# Mutational analysis of a nanobody designed against ferrous iron transport protein A

The target is ferrous iron transport protein A from Anaerostipes, possibly a single domain of it: MCIKIRLSEMEPDSQGRISEIIMEEKKERRLLDLGFTEGTKITCIGESFFGSPKAYRIRGAVIALRTSDAGKIYVEMEEKE

The starting binder is a 120-residue nanobody: QVQLQESGGGLVQAGGSLRLSCAASGSGIRIETAGWYRQAPGKQRELVAAITPDDDTKYANSVKGRFTISRDNAANTVYLQMNSLKPEDTAVYYCNVYIVIDDIEYPPYWGQGTQVTVSS

Here is the predicted structure of the unmutated complex.
């Protein structure tokens, strides 16, 4: 079973795949250029003490996003158990 | 490419003071969120202090009232003023900064670490 969550809700070291981006056209285009395309694997590696920004690994690169932006990106994850 | 330069560590007697600096260099950089962490031998790395772009701060309970984090945005530098130092503050101190690339990307960088040793 796959579940759909916001990227901002991923736990550290968890993996998911990009499902949907619901942002203004300019920001969505920027994210697509960074590799946030549907089906692409993304891992949360999380670093900030304040909980924002959060760090992710995607397509071999480390990218950090503010939680407000990560909350507009959806990922599919396999439901455990 | 971002380079972090940490400075200000060393040996100090208990009750003394040190000021750590973490300067980020590179073309057109700005620091988003930053903090200082420390790790003593045989212990887990712990947060010491953190600061946001709006100067909101957080401190570990063990350092409240003695340590002050600050930032100079024009110099792209984050400081940790450490007063009333105790032997228990002995550790390697690491700065951590998130650098603004644009309104989407804020990649994190870590300093190399600087030793602080507080003798009794």
């Amino acid at each position: 079973m796959c579940i759909k969550i916001r990227l901002s809700e991923m736990e550290p070291d968890s993996q998911g795949r990009i499902s949907e981006i619901i942002m203004e056209e300019k920001k969505e285009r920027r994210l697509l250029d960074l590799g946030f395309t549907e089906g692409t694997k993304i891992t949360c590696i999380g670093e900030s003490f304040f909980g924002s920004p959060k760090a992710y690994r995607i397509r071999g690169a480390v990218i950090a996003l503010r939680t407000s932006d990560a909350g507009k990106i959806y990922v599919e994850m396999e439901e455990k158990e | 490419q971002v380079q972090l330069q940490e400075s200000g560590g060393g040996l100090v007697q208990a009750g003394g003071s040190l000021r750590l600096s973490c300067a980020a260099s590179g073309s057109g950089i700005r620091i988003e969120t930053a903090g200082w962490y420390r790790q003593a031998p045989g212990k887990q790395r712990e947060l010491v202090a953190a600061i946001t772009p709006d100067d909101d701060t957080k401190y570990a309970n063990s350092v409240k009232g003695r340590f002050t984090i600050s930032r100079d945005n024009a110099a792209n530098t984050v400081y940790l003023q450490m007063n009333s130092l105790k032997p228990e503050d002995t550790a390697v101190y690491y700065c951590n900064v998130y650098i603004v690339i644009d309104d989407i990307e804020y990649p994190p960088y870590w300093g190399q670490g600087t030793q602080v040793t507080v003798s009794s």

All structures and binding outcomes here are computational predictions, with no experimental measurement behind them. Residues are numbered sequentially along each chain, not by an antibody scheme.

The site combines target loops bearing S48, F49, F50, P53 and R66, a strand containing V62 to A64, and the helical residues R30 and L34. Initially, binder T33, L47, A50, T52 and K58 gather around the two phenylalanines, and binder E32 forms a salt bridge with target R66. CDR3 lies along the strand and reaches target R30 with two acidic side chains, D102 and E105. Each variant is compared with the parent sequence, the best design at that point.

## T to Y at position 33 and I to W at position 51

This variant underperforms in silico. In the parent, T33 of CDR1 rests against target F50, while I51 of CDR2 only grazes it. Two large aromatics may crowd this loop, but the variant cannot be placed reliably on the target, and neither mutation is kept.

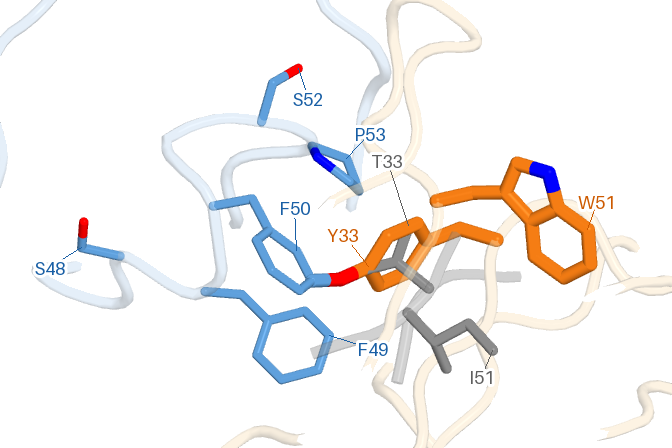
T to Y at position 33 and I to W at position 51 near target F49 and F50, with old side chains gray, new ones orange and target residues blue. In every panel, a dashed line is a polar contact in that particular model; a bond that most other predictions lack is treated as absent in the text.

## K to Q at position 58 and Y to F at position 106

Predicted affinity is essentially unchanged, and the parent stays. Glutamine at 58 contacts target F49 and F50 as lysine does. In CDR3, phenylalanine gives up the tyrosine's hydrogen bond to target R66 and its contact with L65, but still touches P53 and R66 and keeps the backbone hydrogen bond with A64. Neither the lysine's charge nor the tyrosine's hydroxyl appears essential.

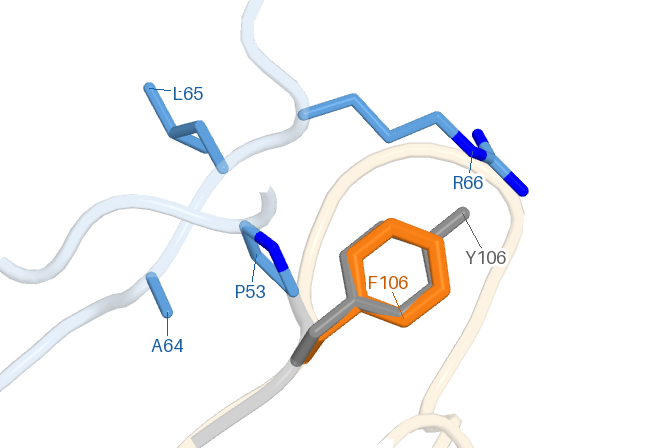
Y to F at position 106, with target P53, A64, L65 and R66.

## Y to I at position 106

The variant performs on a par with the parent in silico and is not adopted. Isoleucine preserves the same contacts as phenylalanine, suggesting that an aromatic ring is unnecessary here. Elsewhere, binder R30 approaches the similarly charged target R66.

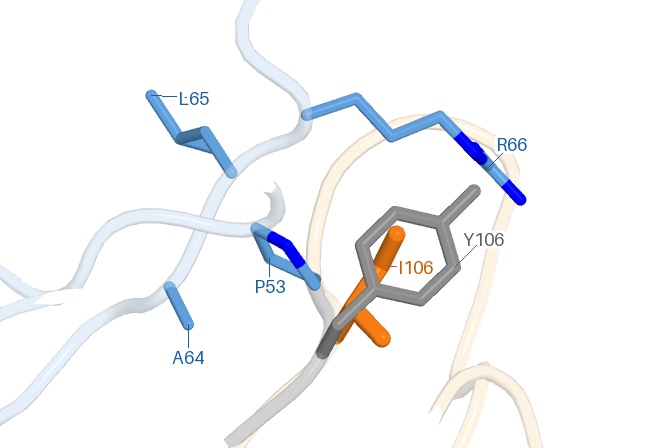
Y to I at position 106, beside target P53, A64, L65 and R66.

## T to P at position 57

This mutation is predicted to impair binding and is discarded. Binder T57 makes only marginal contact with target F50, and the proline variant has no dependable bound arrangement. Proline restricts the backbone and removes an amide hydrogen, so it may distort the segment carrying binder K58.

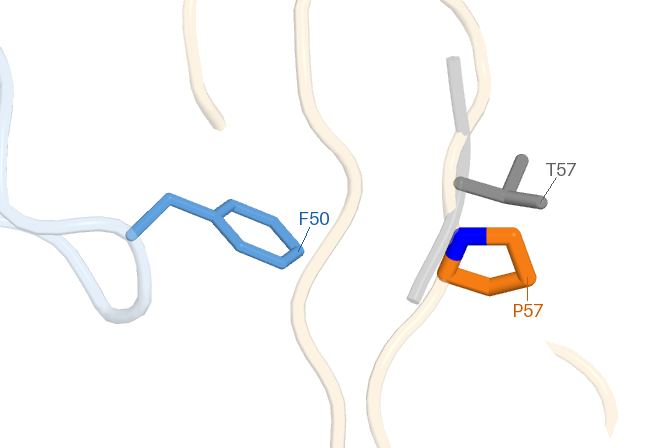
T to P at position 57, near target F50.

## E to M at position 105

Predicted affinity increases, and this variant becomes the parent sequence. The glutamate forms a salt bridge with target R30 and touches L34. With methionine, the binder shifts: M105 lies against target P53, A64 and R66 and makes the backbone hydrogen bond with A64, the role previously played by Y106. Binder P107 now meets target V62 and I63, and binder E32 leans on R66.

In exchange, binder D102 loses its salt bridge, I104 leaves target K27, and Y106 leaves target P53. A nonpolar fit along the strand seems to be worth more than charge pairing with target R30.

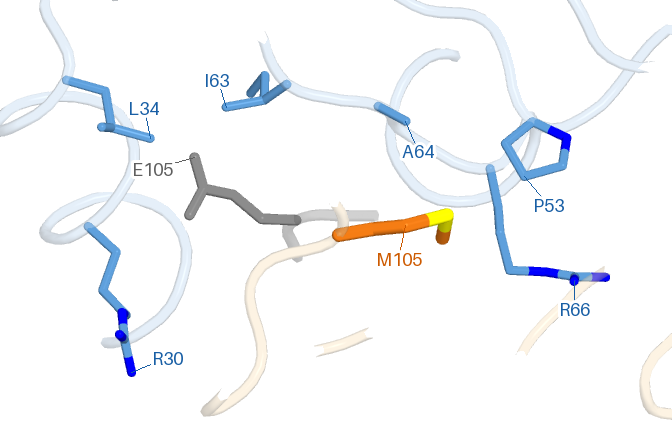
E to M at position 105, with target R30, L34, P53, A64 and R66.

## K to Y at position 58

No appreciable change in binding is predicted, so lysine remains. Tyrosine contacts the same target residues, F49 and F50, while binder M105 loses touch with target R66. Lysine, glutamine and tyrosine may all supply enough surface to cover these rings.

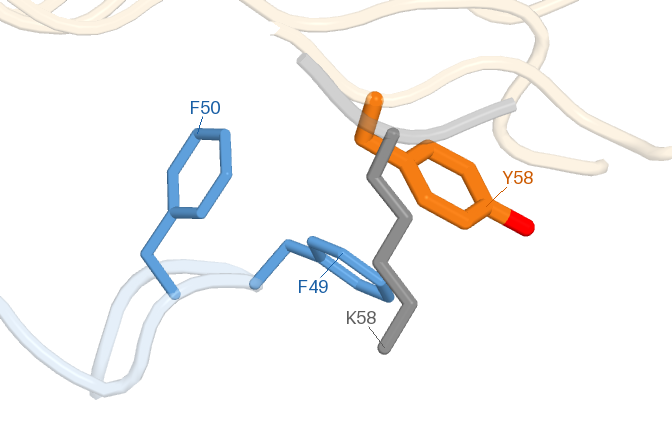
K to Y at position 58, beside target F49 and F50.

## Y to W at position 98

The tryptophan variant outperforms the parent in silico and replaces it. Tyrosine at this CDR3 position touches target S48, P53 and A64 and hydrogen-bonds to the S48 backbone. Tryptophan loses that bond but retains those neighbours and adds E47, K54 and A55. The larger ring probably fills the space between loop and strands more completely. The predicted gain comes despite binder R30 moving close to target R66.

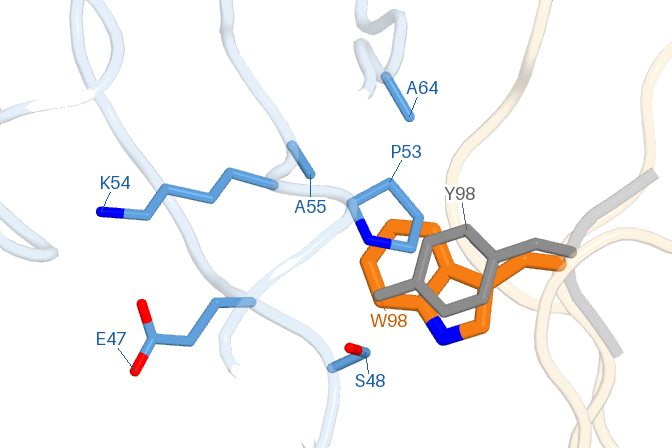
Y to W at position 98, among target E47, S48, P53, K54, A55 and A64.

## A to G at position 50 and M to W at position 105

Together these mutations give a large predicted loss and are dropped. In the parent, A50 touches target F50, and M105 sits against target P53 and A64. No credible complex emerges for the variant. Glycine removes a contacting methyl group and tryptophan may be too bulky beside the strand, but their effects cannot be separated.

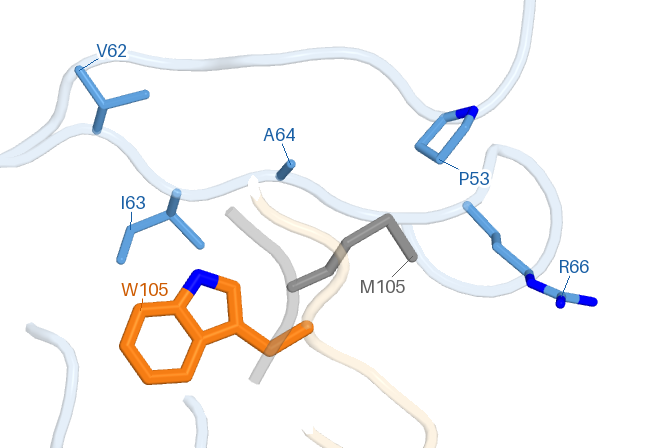
M to W at position 105, with target P53, V62, I63, A64 and R66.

## T to N at position 52 and P to G at position 108

This variant is expected to be a stronger binder, and both mutations are carried forward. Asparagine contacts target F50 as threonine does, while neither proline nor glycine at 108 has a persistent target contact in this setting. The differences arise elsewhere: binder T33 moves from target F50 to F49, and binder Y37 and A50 also gain contact with F49. Better enclosure of that ring may explain the result, though neither mutation can be credited alone.

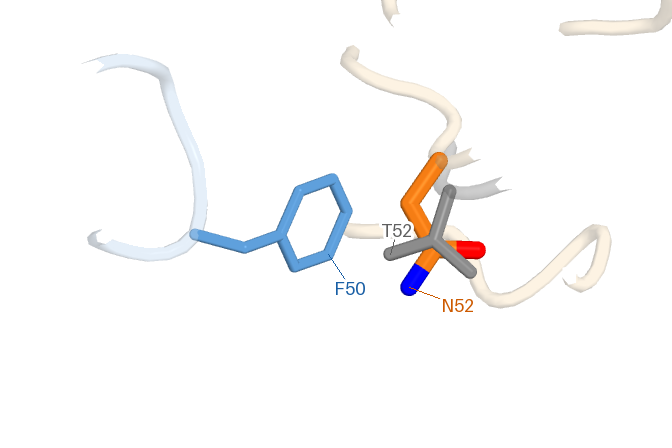
T to N at position 52, beside target F50.

## W to F at position 98

Predicted affinity decreases sharply, and tryptophan stays. Phenylalanine reaches target S48, P53 and A64 but not E47, K54 or A55. Binder T33 and Y37 also lose target F49, and binder E32 loses P53. New contacts of binder T33 with F50 and binder P107 with A64 apparently cannot compensate.

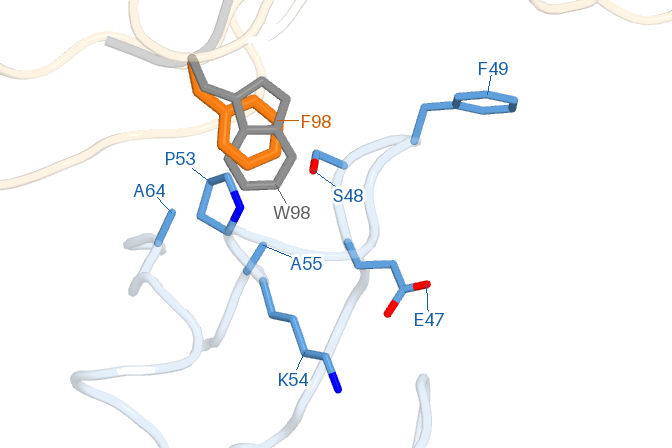
W to F at position 98, with target E47, S48, P53, K54, A55 and A64.

## I to V at position 51 and P to V at position 107

The pair underperforms severely in silico and is rejected. Binder I51 is peripheral to the interface, whereas P107 lies against target A55, V62 and I63. That makes loss of the proline the likelier cause, although the variant's placement is too uncertain to confirm it.

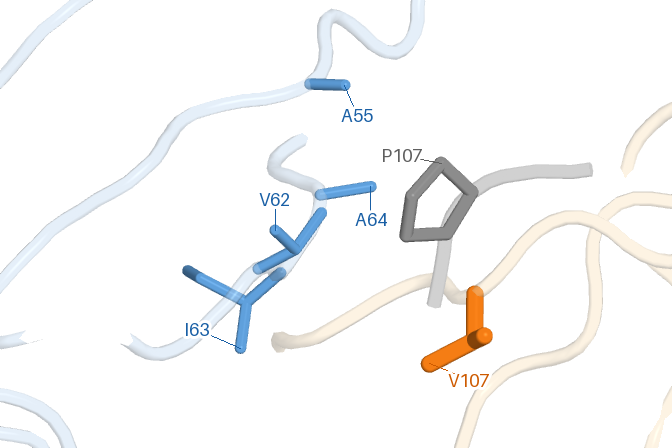
P to V at position 107, overlaid on the parent's pose, with target A55, V62, I63 and A64.

## T to V at position 33 and I to L at position 51

A weaker binder is expected from these mutations, so the parent is retained. V33 touches target S48 and F50 in place of F49, and L51, like isoleucine, only brushes F50. Binder K58 loses a hydrogen bond to the F49 backbone, and binder N96 loses contact with that residue. The pattern suggests a looser hold on F49, without showing which mutation is responsible.

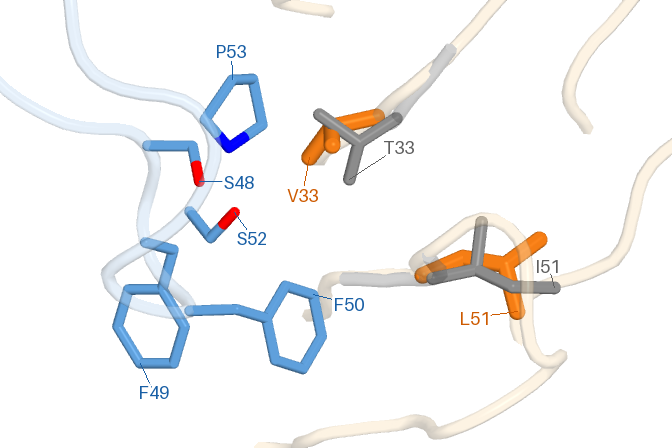
T to V at position 33 and I to L at position 51, near target S48, F49 and F50.

## G to D at position 35 and W to R at position 98

This combination is predicted to impair binding greatly and is not kept. Binder G35 lies at the edge of target F49, and W98 spans the surface around target P53 and A55. The variant yields no trustworthy bound structure. Both mutations introduce charge into largely nonpolar surroundings, where burying it would probably be costly.

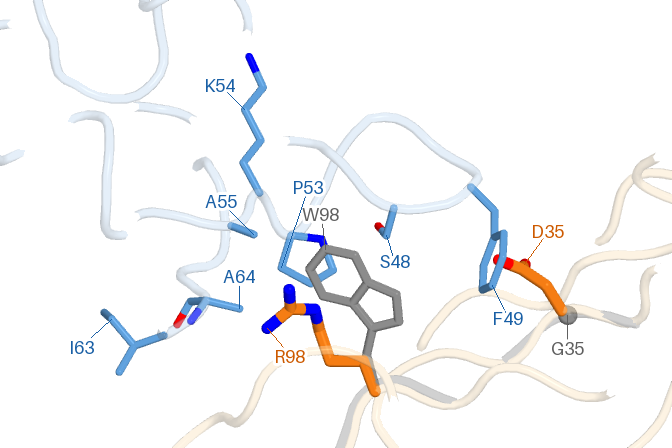
G to D at position 35 and W to R at position 98, overlaid on the parent's pose, with target F49, P53, A55 and A64.

## I to V at position 51 and D to Q at position 102

Predicted binding holds roughly level, and the parent is unchanged. V51 remains marginal to target F50. The backbone of binder D102 hydrogen-bonds to target R30, which Q102 scarcely reaches, so that bond appears dispensable. Tolerance of V51 here also points to position 107 as the source of the earlier double valine variant's predicted loss.

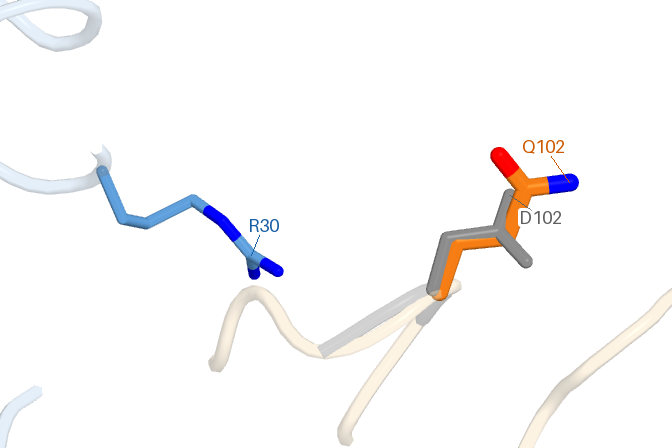
D to Q at position 102, near target R30.

## W to Y at position 98

Restoring tyrosine produces a large predicted loss, so W98 is retained. The hydrogen bond to the target S48 backbone returns, but contacts with E47, K54 and A55 disappear. As with phenylalanine, binder T33 and Y37 release target F49. The reach of the ring seems to matter more than the hydrogen bond.

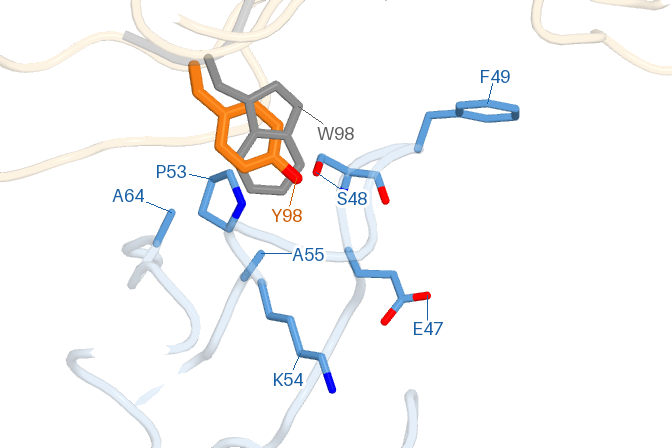
W to Y at position 98, among target E47, S48, F49, K54 and A55.

## P to L at position 107

The leucine variant is expected to be a much weaker binder and is set aside. Proline fits against target A55, V62 and I63, and replacing it alone leaves no well-defined complex. Hydrophobicity is apparently insufficient here; proline's compact ring or its backbone constraint may be needed.

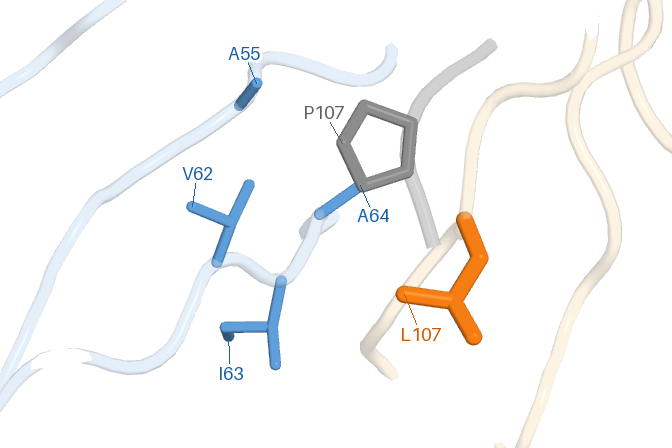
P to L at position 107, superimposed on the parent's pose, with target A55, V62, I63 and A64.

## P to D at position 107

Predicted affinity decreases steeply, and proline remains. The variant cannot be positioned with confidence. Aspartate would bring a charge to the nonpolar patch at target A55, V62 and I63, but leucine also fares badly, so loss of proline's shape is the more general explanation.

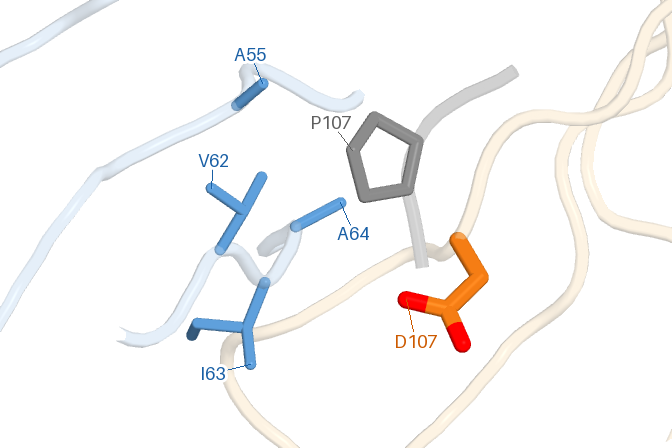
P to D at position 107, superimposed on the parent's pose, with target A55, V62, I63 and A64.

## The resulting design and the target's preferences

The best design overall is: QVQLQESGGGLVQAGGSLRLSCAASGSGIRIETAGWYRQAPGKQRELVAAINPDDDTKYANSVKGRFTISRDNAANTVYLQMNSLKPEDTAVYYCNVWIVIDDIMYPGYWGQGTQVTVSS

It carries T to N at position 52, Y to W at position 98, E to M at position 105 and P to G at position 108. It far outperforms the starting nanobody in silico, although its modelled interface is only moderately confident.

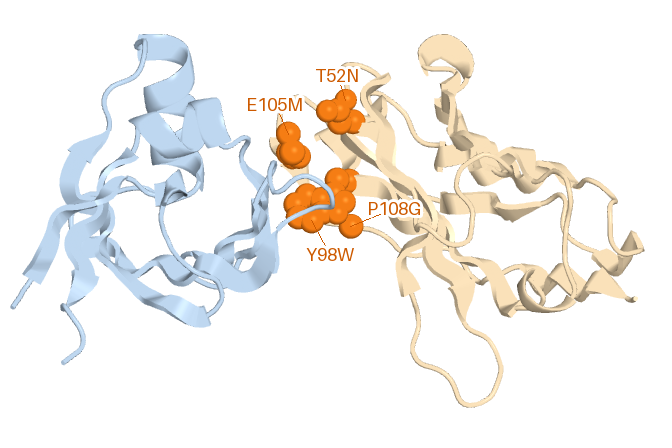
The whole final complex, with the target pale blue, the binder pale orange and side chains that differ from the start as orange spheres.

The predictions favor a mostly nonpolar interface built on three CDR3 positions. Tryptophan at 98 reaches target E47, K54 and A55, which smaller aromatics miss. Methionine at 105 covers target P53 and A64 while its backbone pairs with A64. Proline at 107 fits against target A55, V62 and I63.

They also favor enclosing target F49 with binder T33, Y37, L47, A50, K58 and N96, with N52 beside target F50. N52 and G108 are supported only as a pair. Position 58 accepts several long or large side chains, and salt bridges to target R30 appear unnecessary.

The mutations to avoid, on these predictions, are a smaller ring at 98, replacement of P107 and proline at 57. Evidence from paired mutations also argues against charges at 35 and 98, large aromatics at 33 and 51, valine at 33 with leucine at 51, and glycine at 50 with tryptophan at 105.